# Nanobody variants against an EthD family reductase

The target was an EthD family reductase from a Chloroflexota bacterium.

Target sequence: MGGPVVKLVLLFKHPRDENAFEEGYVRTLPLLEKMPGILRRQANTVLGGPFGASPYYRILEFYFDSYEKMDAAMTSPQGAAAGRALMEYAGNIVELVFADVFEDNTPLN

Starting nanobody, numbered sequentially along the chain: QVQLVESGGGSVQAGGSLRLSCAASGRTNNIYFVAWFRQAPGKERENVAVIKWGDGKTYYAESVKGRFTISRDNAKNTVYLQMNSLKPEDTAVYYCAALVFFGDDPSDESEYNYWGQGTQVTVSS

The predicted pose of the binder on its target:
């Protein structure tokens, strides 16, 4: 009801060269953040998985009022610039996910 | 890495129809636009039709509007170009292309990351 309704999730698998990844990521993150309509963003460092490792290295999440707003961001000049930057260093390891956000305020105890 | 394979080309008389297929494989989860381009002998490659992967929105060049239809079969990761009322001027090599992540001009061939090998369409009078 009150929160963002759609999010764009970028899931990064482990890069072969972590230093090269971090150099590209530092250049790309500002481009992603310039996309119009972002209400909230989260940058997540992956802590691992139940057996120590996870296939994922980093997770970014960007929230929008609607699918239409997210789509407008991704088709903006700023979005195009971010996509070109992602291709340079992460094209083989990034996956994009679009998700509806439902906030359930039902008490758990 | 996305691989695109076109099929369905061939020879047909003017007024006839053909359906081209573009099968996508590999890392298809990041595809944002798929487009058909064509290149006639002695001409530059031009956009024919575009489909946005997520919502199915389409765009057509004026020269094919009303005659060609681009569509997607989600279950098969395949994009089709239905070409009706074919004219000799439609003779060309037709290419399927995929744009991954984001893009602001899906009719511009320089935006596209992956390309198929092309399939020949020949329309005789």
């Amino acid at each position: 009801m009150g929160g963002p309704v759609v999010k764009l999730v970028l899931l990064f698998k482990h890069p072969r060269d972590e230093n090269a990844f971090e150099e590209g990521y530092v250049r790309t993150l500002p481009l992603l953040e310039k996309m119009p309509g972002i209400l909230r963003r989260q940058a997540n460092t992956v802590l691992g998985g139940p057996f120590g490792a996870s296939p994922y290295y980093r997770i970014l999440e960007f929230y929008f009022d609607s699918y239409e707003k997210m789509d407008a961001a991704m088709t903006s000049p700023q979005g195009a610039a971010a996509g070109r930057a992602l291709m340079e260093y992460a094209g083989n390891i990034v996956e994009l996910v679009f998700a509806d956000v439902f906030e359930d305020n039902t008490p758990l105890n | 890495q996305v691989q695109l394979v076109e099929s369905g080309g061939g020879s047909v008389q003017a007024g006839g129809s053909l359906r081209l297929s573009c099968a996508a494989s590999g890392r298809t989860n990041n595809i944002y636009f798929v487009a058909w381009f064509r290149q006639a002998p002695g001409k530059e490659r031009e956009n024919v039709a575009v489909i946005k992967w997520g919502d199915g929105k389409t765009y057509y060049a004026e020269s094919v509007k009303g005659r060609f239809t681009i569509s997607r079969d989600n279950a098969k990761n395949t994009v089709y170009l239905q070409m009706n009322s074919l004219k000799p001027e439609d003779t060309a090599v037709y290419y399927c292309a995929a744009l991954v992540f984001f893009g602001d001009d899906p009719s511009d061939e320089s935006e596209y990351n992956y390309w198929g090998q092309g399939t020949q369409v020949t329309v005789s009078s």

All structures and binding effects described here were predicted by computation, and none was measured.

## 1. G54->F

The CDR2 mutation G54->F ranked far better than the starting design and became the baseline. Glycine had only grazed target Y67, whereas phenylalanine lay against both Y67, on a helix, and F98, on a strand. Binder Y32 also reached F98, and binder D55 gained packing and a hydrogen bond with Y67. The ring probably covered an aromatic patch that glycine had left open.

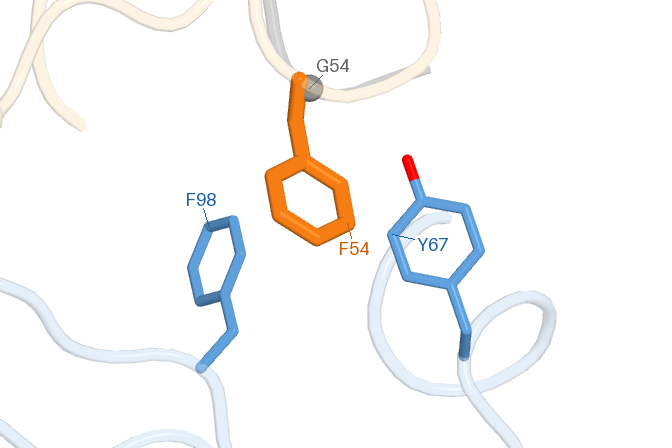
G54->F beside target Y67 and F98, with the old residue in gray, the new one in orange and target residues in blue. These views use one predicted model apiece and draw its polar contacts as dashes; a bond that most other predictions lack is treated as absent in the text.

## 2. Y32->L

Y32->L, in CDR1, was favored by the calculation and was carried forward. Tyrosine had hydrogen-bonded to target D71 and rested against M74, T75 and F98, while leucine made only marginal contact with M74 and T75. The contacts did not explain the improvement, although a smaller side chain may have fitted this space more easily.

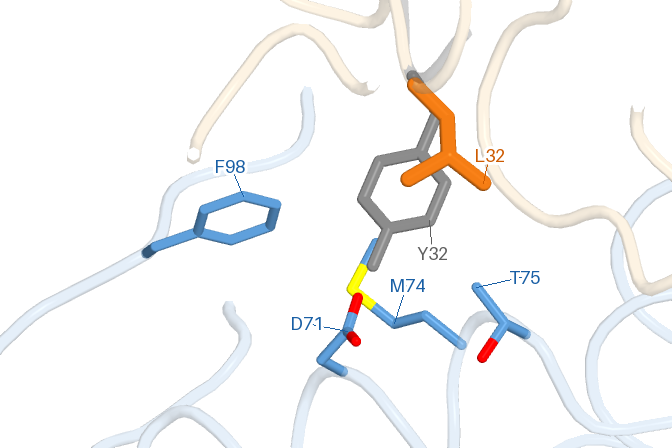
Y32->L with target D71, M74, T75 and F98.

## 3. L32->W

Changing the same binder position again, L32->W, ranked worse than the baseline. Tryptophan replaced the light contacts of leucine with packing against target D71, M74 and F98. However, binder K52 lost its packing against D71, and binder F102 lost target M35. As with tyrosine, a large ring here seemed to be a poorer fit despite touching more of the target.

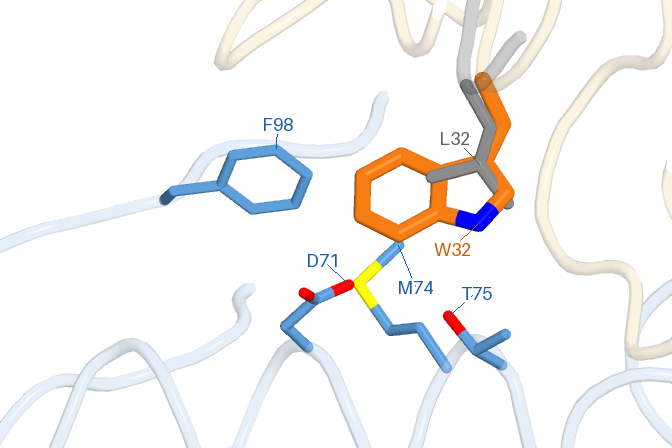
L32->W with target D71, M74, T75 and F98.

## 4. D55->F

The CDR2 mutation D55->F was expected to reduce affinity and was not kept. Phenylalanine removed a negative charge near target D71 and still touched target Y67, but could not hydrogen-bond to it as aspartate had. Binder F54 lost its contact with Y67, and binder N29 and K52 lost packing against target E95 and D71, respectively. A second ring beside F54 may have unsettled the loop, though no single lost contact could be blamed.

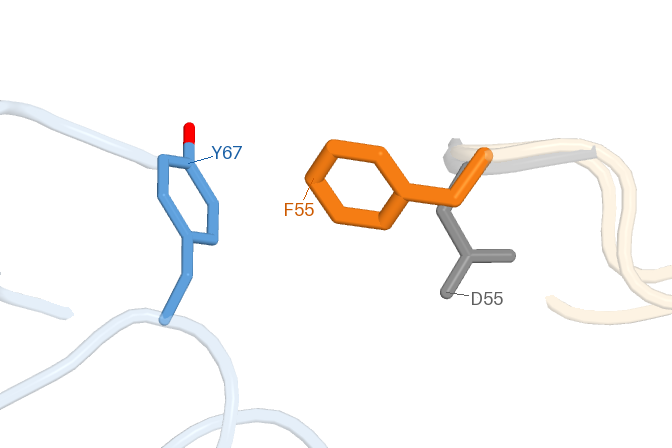
D55->F next to target Y67.

## 5. D104->I + E111->M

The calculation strongly disfavored the CDR3 pair D104->I + E111->M, and the baseline was retained. Isoleucine kept the contacts of aspartate with target P77 and A80 but lost S76. Methionine gave up the salt bridge from glutamate to target R84 and merely brushed A80. Exchanging two acidic residues for hydrophobic ones with no added packing was a plausible cause, but their separate effects were unknown.

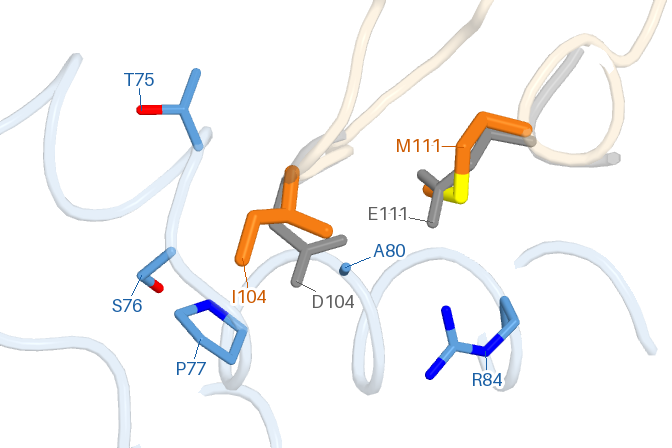
D104->I + E111->M with target T75, S76, P77, A80 and R84.

## 6. G103->L

G103->L, in CDR3, ranked far worse and was discarded. The backbone hydrogen bond between this position and target M74 survived, and new packing appeared between binder L32 and target L96 and F98, and between binder F101 and target G83. Meanwhile, binder N29 lost its hold on target E95, and binder K52 lost packing against D71. These scattered changes suggested that making room for a side chain shifted the binder, or that the loop needed the backbone freedom of glycine.

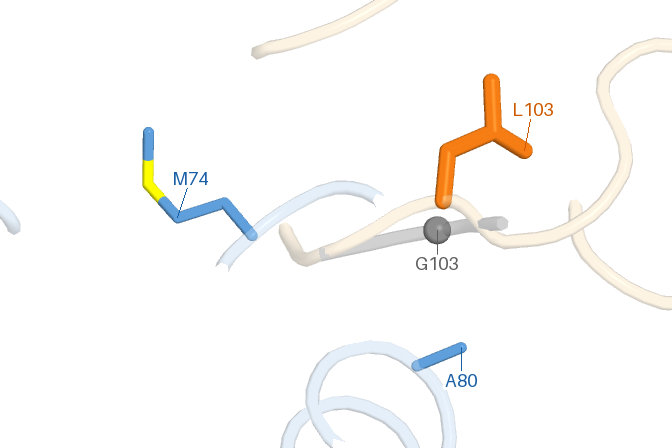
G103->L with target M74 and A80.

## 7. K52->N

With K52->N in CDR2, the design was disfavored by the calculation, so lysine stayed. Lysine had lain against target D71 and formed a salt bridge with it. The shorter, neutral asparagine scarcely reached Y67 or D71, and binder F102 also lost target M35. Loss of the charge pair was the likeliest explanation.

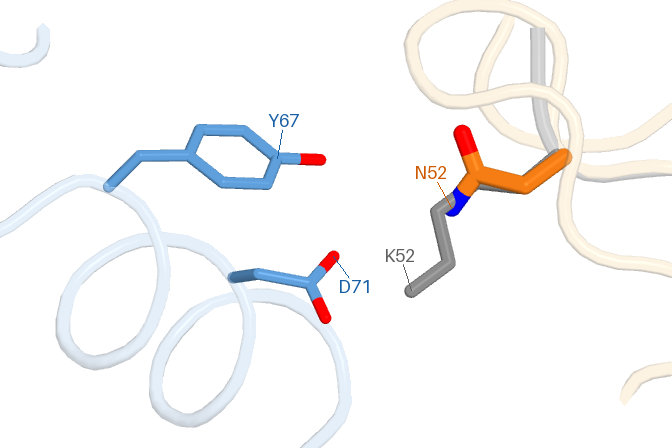
K52->N with target Y67 and D71.

## 8. N30->Y

The CDR1 mutation N30->Y was expected to reduce affinity sharply and was dropped. Asparagine had hydrogen-bonded to the backbone of target strand residues V94 and L96, whereas tyrosine rested against G91 in a loop. Binder R27 gained contacts with target I93 and V94, but binder N29 lost its hydrogen bond to E95, and binder F102 lost M35. The small amide, able both to donate and to accept hydrogen bonds, appeared to match the strand backbone in a way the ring could not.

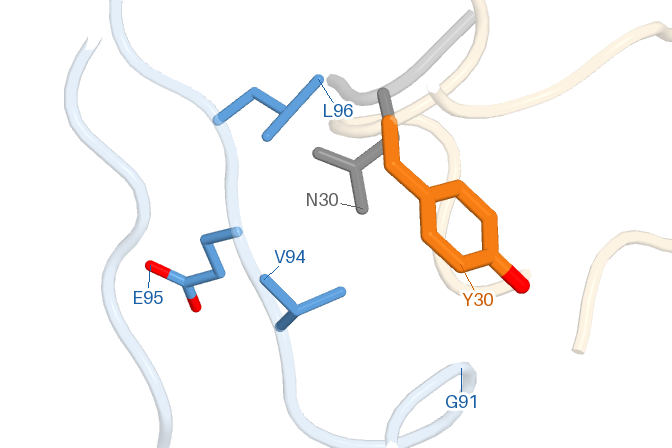
N30->Y with target G91, V94, E95 and L96.

## 9. N30->K + G103->R

The combination N30->K + G103->R ranked far worse, leaving the baseline unchanged. In the baseline, both positions hydrogen-bonded to the target backbone, N30 at V94 and L96 and G103 at M74. The variant could not be placed reliably on the target, so its contacts were unknown. Long, charged side chains may have been hard to accommodate at either site, and the effect could not be assigned to one of them.

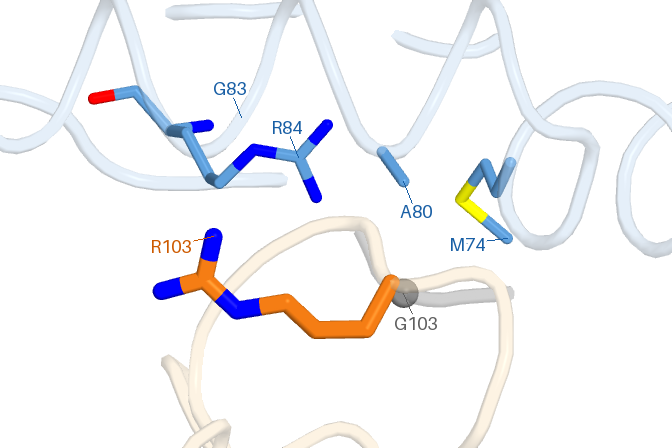
G103->R with target M74, A80, G83 and R84.

## 10. L32->R + D104->H

L32->R + D104->H was disfavored by the calculation and was not adopted. Where leucine had made little contact, arginine formed a salt bridge with target D71, hydrogen-bonded to T75 and the M74 backbone, and lay against M74. Histidine kept the contacts of aspartate with target S76 and P77, lost A80 and bonded to the T75 backbone. Binder F33 and F101 lost packing against target T75 and L86, respectively. The new polar bonds may not have repaid the lost packing and the cost of shedding water, but neither mutation was tested alone.

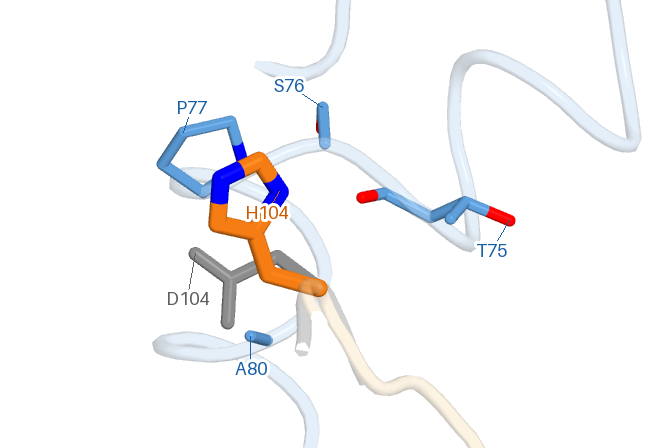
D104->H with target T75, S76, P77 and A80.

## 11. N29->F

N29->F, in CDR1, ranked about level with the baseline, which was kept. Phenylalanine preserved the packing of asparagine against target E95 but not its hydrogen bond. Binder R27 moved away from the like-charged target K13 and bonded to the V94 backbone. Either these changes offset each other or the hydrogen bond to E95 contributed little.

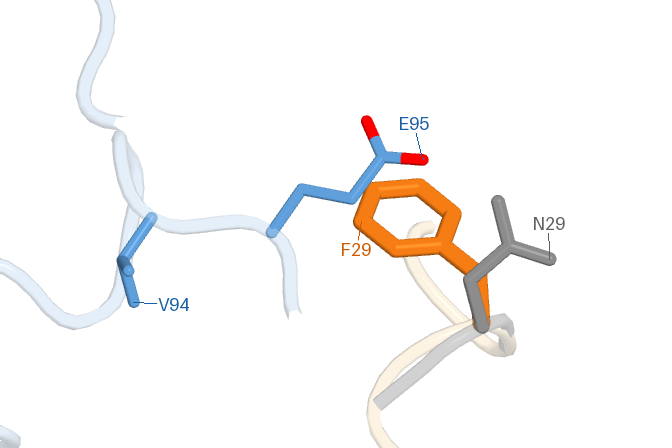
N29->F with target V94 and E95.

## 12. N30->L

The calculation strongly disfavored N30->L, and asparagine was retained. Leucine lost the hydrogen bonds to the backbone of target V94 and L96 and only skimmed G91, V94, E95 and L96. Binder R27 gained backbone bonds to target G91 and V94, while binder N29 and F102 lost packing against E95 and M35, respectively. Because leucine is close to asparagine in size, this result and that for tyrosine pointed to the amide group as the important feature.

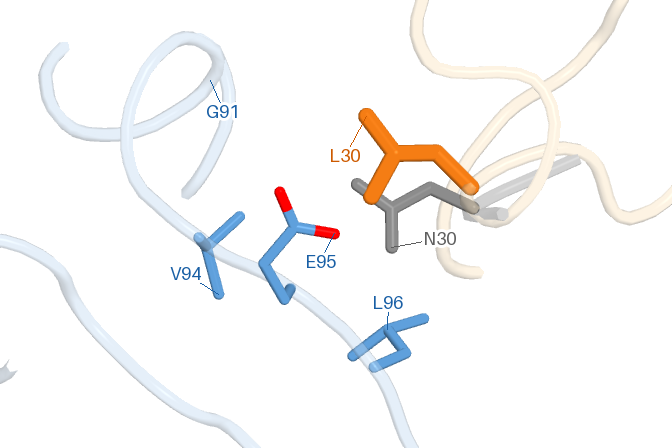
N30->L with target G91, V94, E95 and L96.

## 13. F54->W

F54->W was expected to leave affinity essentially unchanged and was not carried forward. Tryptophan kept the contacts of phenylalanine with target Y67 and F98 and extended to M74. The site apparently had room for a larger ring but offered no clear reward for it.

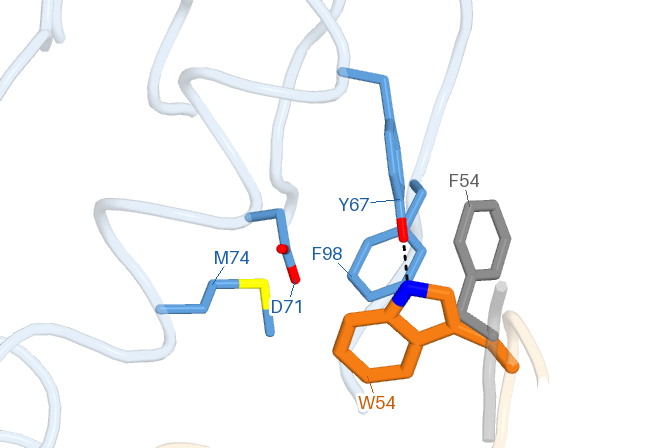
F54->W with target Y67, D71, M74 and F98.

## 14. R27->T + F101->L

Together, R27->T + F101->L were expected to enhance affinity, and this variant became the baseline. In CDR1, arginine had bonded to the backbone of target N92 but sat near the positively charged K13; threonine made no persistent contact. In CDR3, leucine kept the contacts of phenylalanine with target L86, M87, V94 and L96, losing only G91. Binder N29 gained a hydrogen bond to the L96 backbone, while binder F102 and Y114 lost packing against L96 and M87, respectively. Relief of charge repulsion, a better fit in the hydrophobic patch, or both could have accounted for the gain.

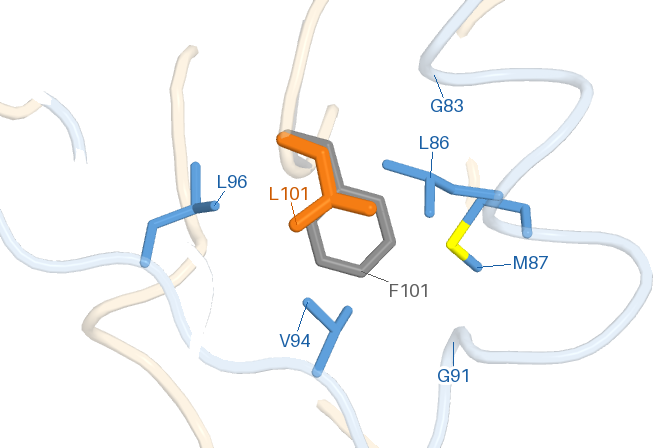
F101->L with target G83, L86, M87, G91, V94 and L96.

## 15. F102->S

The CDR3 mutation F102->S ranked far worse than the new baseline and was discarded. Phenylalanine had filled a pocket lined by target L8, L32, M35, M74, G79, G83 and L86. Serine kept only the packing against M74 and hydrogen-bonded to the backbone of G79 and G83. Binder G103 lost its backbone bond to M74, and the CDR1 hydrogen bonds rearranged. The new polar contacts probably could not compensate for leaving a hydrophobic pocket largely empty.

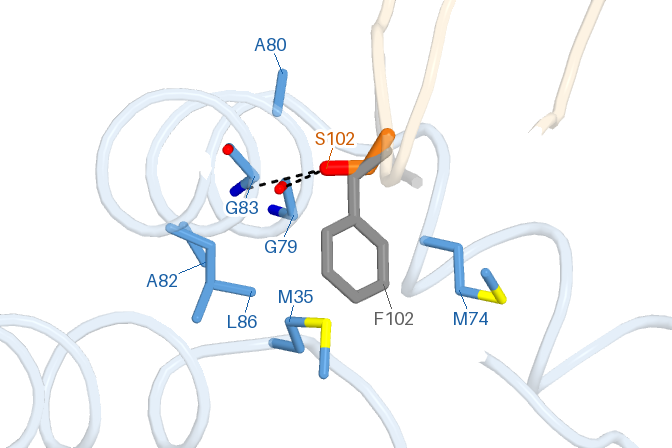
F102->S with target M35, M74, G79, A80, A82, G83 and L86.

## 16. L101->E

A large reduction in affinity was expected for L101->E, so leucine remained. Of the target residues that leucine had touched, L86, M87, V94 and L96, glutamate reached only L96. Binder F102 also lost L86. This nonpolar patch offered the carboxylate no partner, which probably made it costly to remove from water.

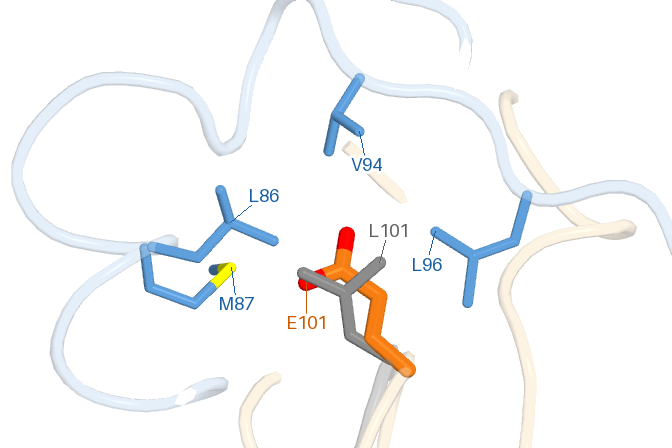
L101->E with target L86, M87, V94 and L96.

## 17. N113->S

The calculation was largely indifferent to N113->S in CDR3, and the baseline stood. Asparagine had rested against target M87, which the shorter serine hardly reached. Binder N29 also lost its hydrogen bond to the backbone of target L96. Neither contact seemed to be essential.

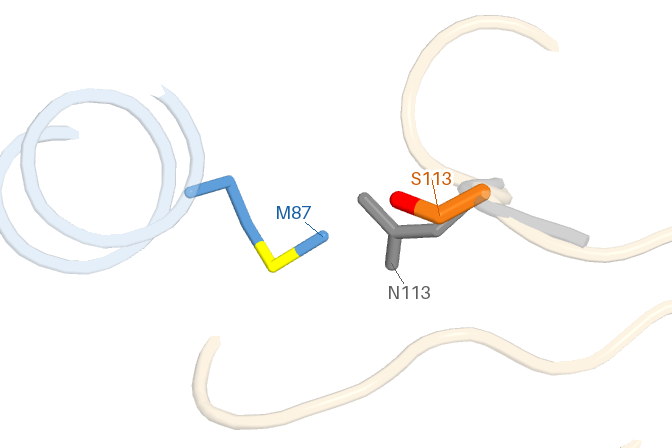
N113->S next to target M87.

## 18. N29->L + L101->Y

The double mutation N29->L + L101->Y ranked far worse and was not kept. Leucine at position 29 stayed against target E95 but lost the hydrogen bonds to E95 and the L96 backbone. Tyrosine kept the hydrophobic contacts of position 101, added target G91 and bonded to the backbone of A90 and G91. Binder K52 lost packing against D71. The earlier tolerance of N29->F hinted that the tyrosine hydroxyl was hard to accommodate, but the mutations were not separated and the contacts did not account for so large a drop.

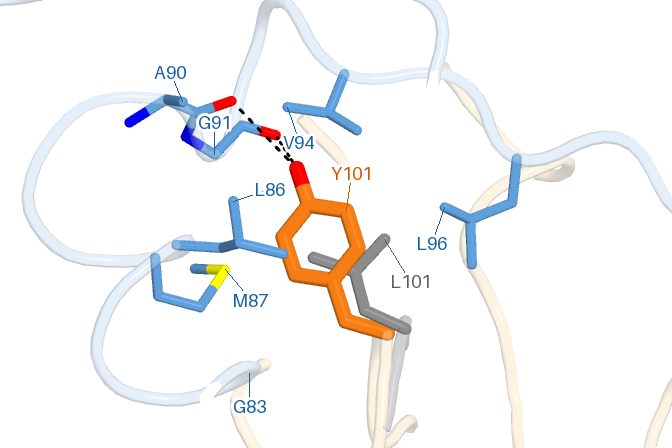
L101->Y with target G83, L86, M87, A90, G91, V94 and L96.

## 19. F54->L

F54->L ranked about the same as the baseline and was not adopted. Leucine kept the contact with target F98 but lost Y67. Binder D55 also lost its packing and hydrogen bond with Y67, and binder K52 its packing against D71, all at no evident cost. Since phenylalanine, tryptophan and leucine performed alike, covering F98 with a hydrophobic group seemed to matter more than aromaticity or contact with Y67.

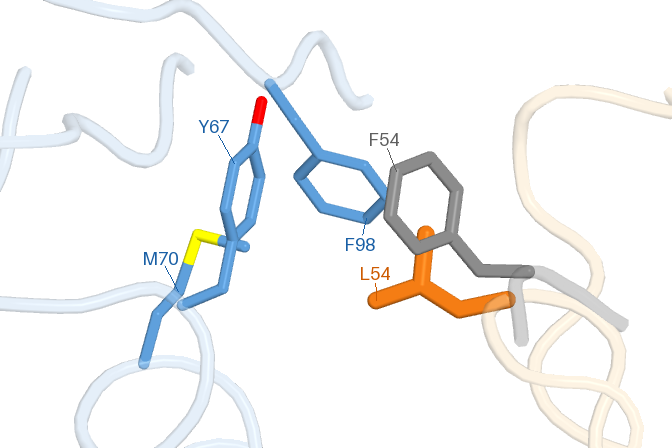
F54->L with target Y67, M70 and F98.

## Final design and target preferences

The best design overall was variant 14, which carried R27->T + Y32->L + G54->F + F101->L. It ranked far better than the starting nanobody, and its interface was predicted with confidence.

Final sequence: QVQLVESGGGSVQAGGSLRLSCAASGTTNNILFVAWFRQAPGKERENVAVIKWFDGKTYYAESVKGRFTISRDNAKNTVYLQMNSLKPEDTAVYYCAALVLFGDDPSDESEYNYWGQGTQVTVSS

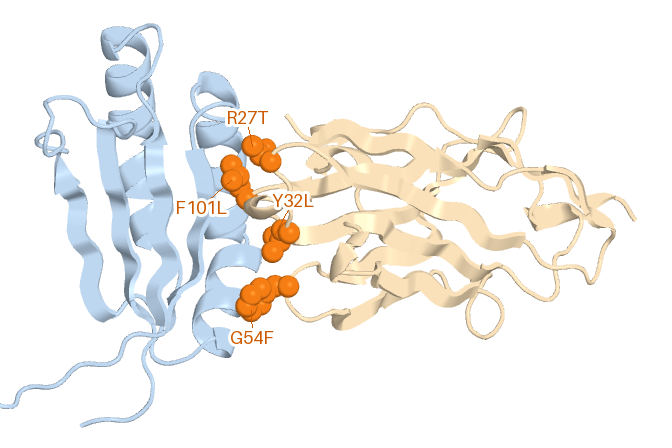
The whole final complex, with the target in pale blue, the binder in pale orange and side chains that differ from the start as orange spheres.

The predictions favored a hydrophobic center supplied by CDR3. Binder F102 filled the pocket around target L8, L32, M35, M74 and L86, and a nonpolar residue at binder position 101, leucine in the best design, covered target L86, M87, V94 and L96. Glycine was preferred at binder position 103, where the loop bonded to the backbone of target M74. In CDR2, a sizeable hydrophobic side chain at position 54 was favored over target F98.

Around these sites, the predictions favored specific polar partners: the amide of binder N30 for the backbone of target V94 and L96, and the positive charge of binder K52 for target D71. Aspartate was preferred to phenylalanine at binder position 55. Keeping binder D104 and E111, the latter paired with target R84, was also favored, although they were changed only in double mutants. Binder positions 29 and 113 each tolerated a substitution, and removing the positive charge of binder R27 near target K13 may have helped.

The changes to avoid, according to the predictions, were a small polar residue at binder position 102, a negative charge at 101, a bulky side chain at 103, loss of the amide at 30 or the lysine at 52, and large rings at 32, where leucine ranked best despite making little contact.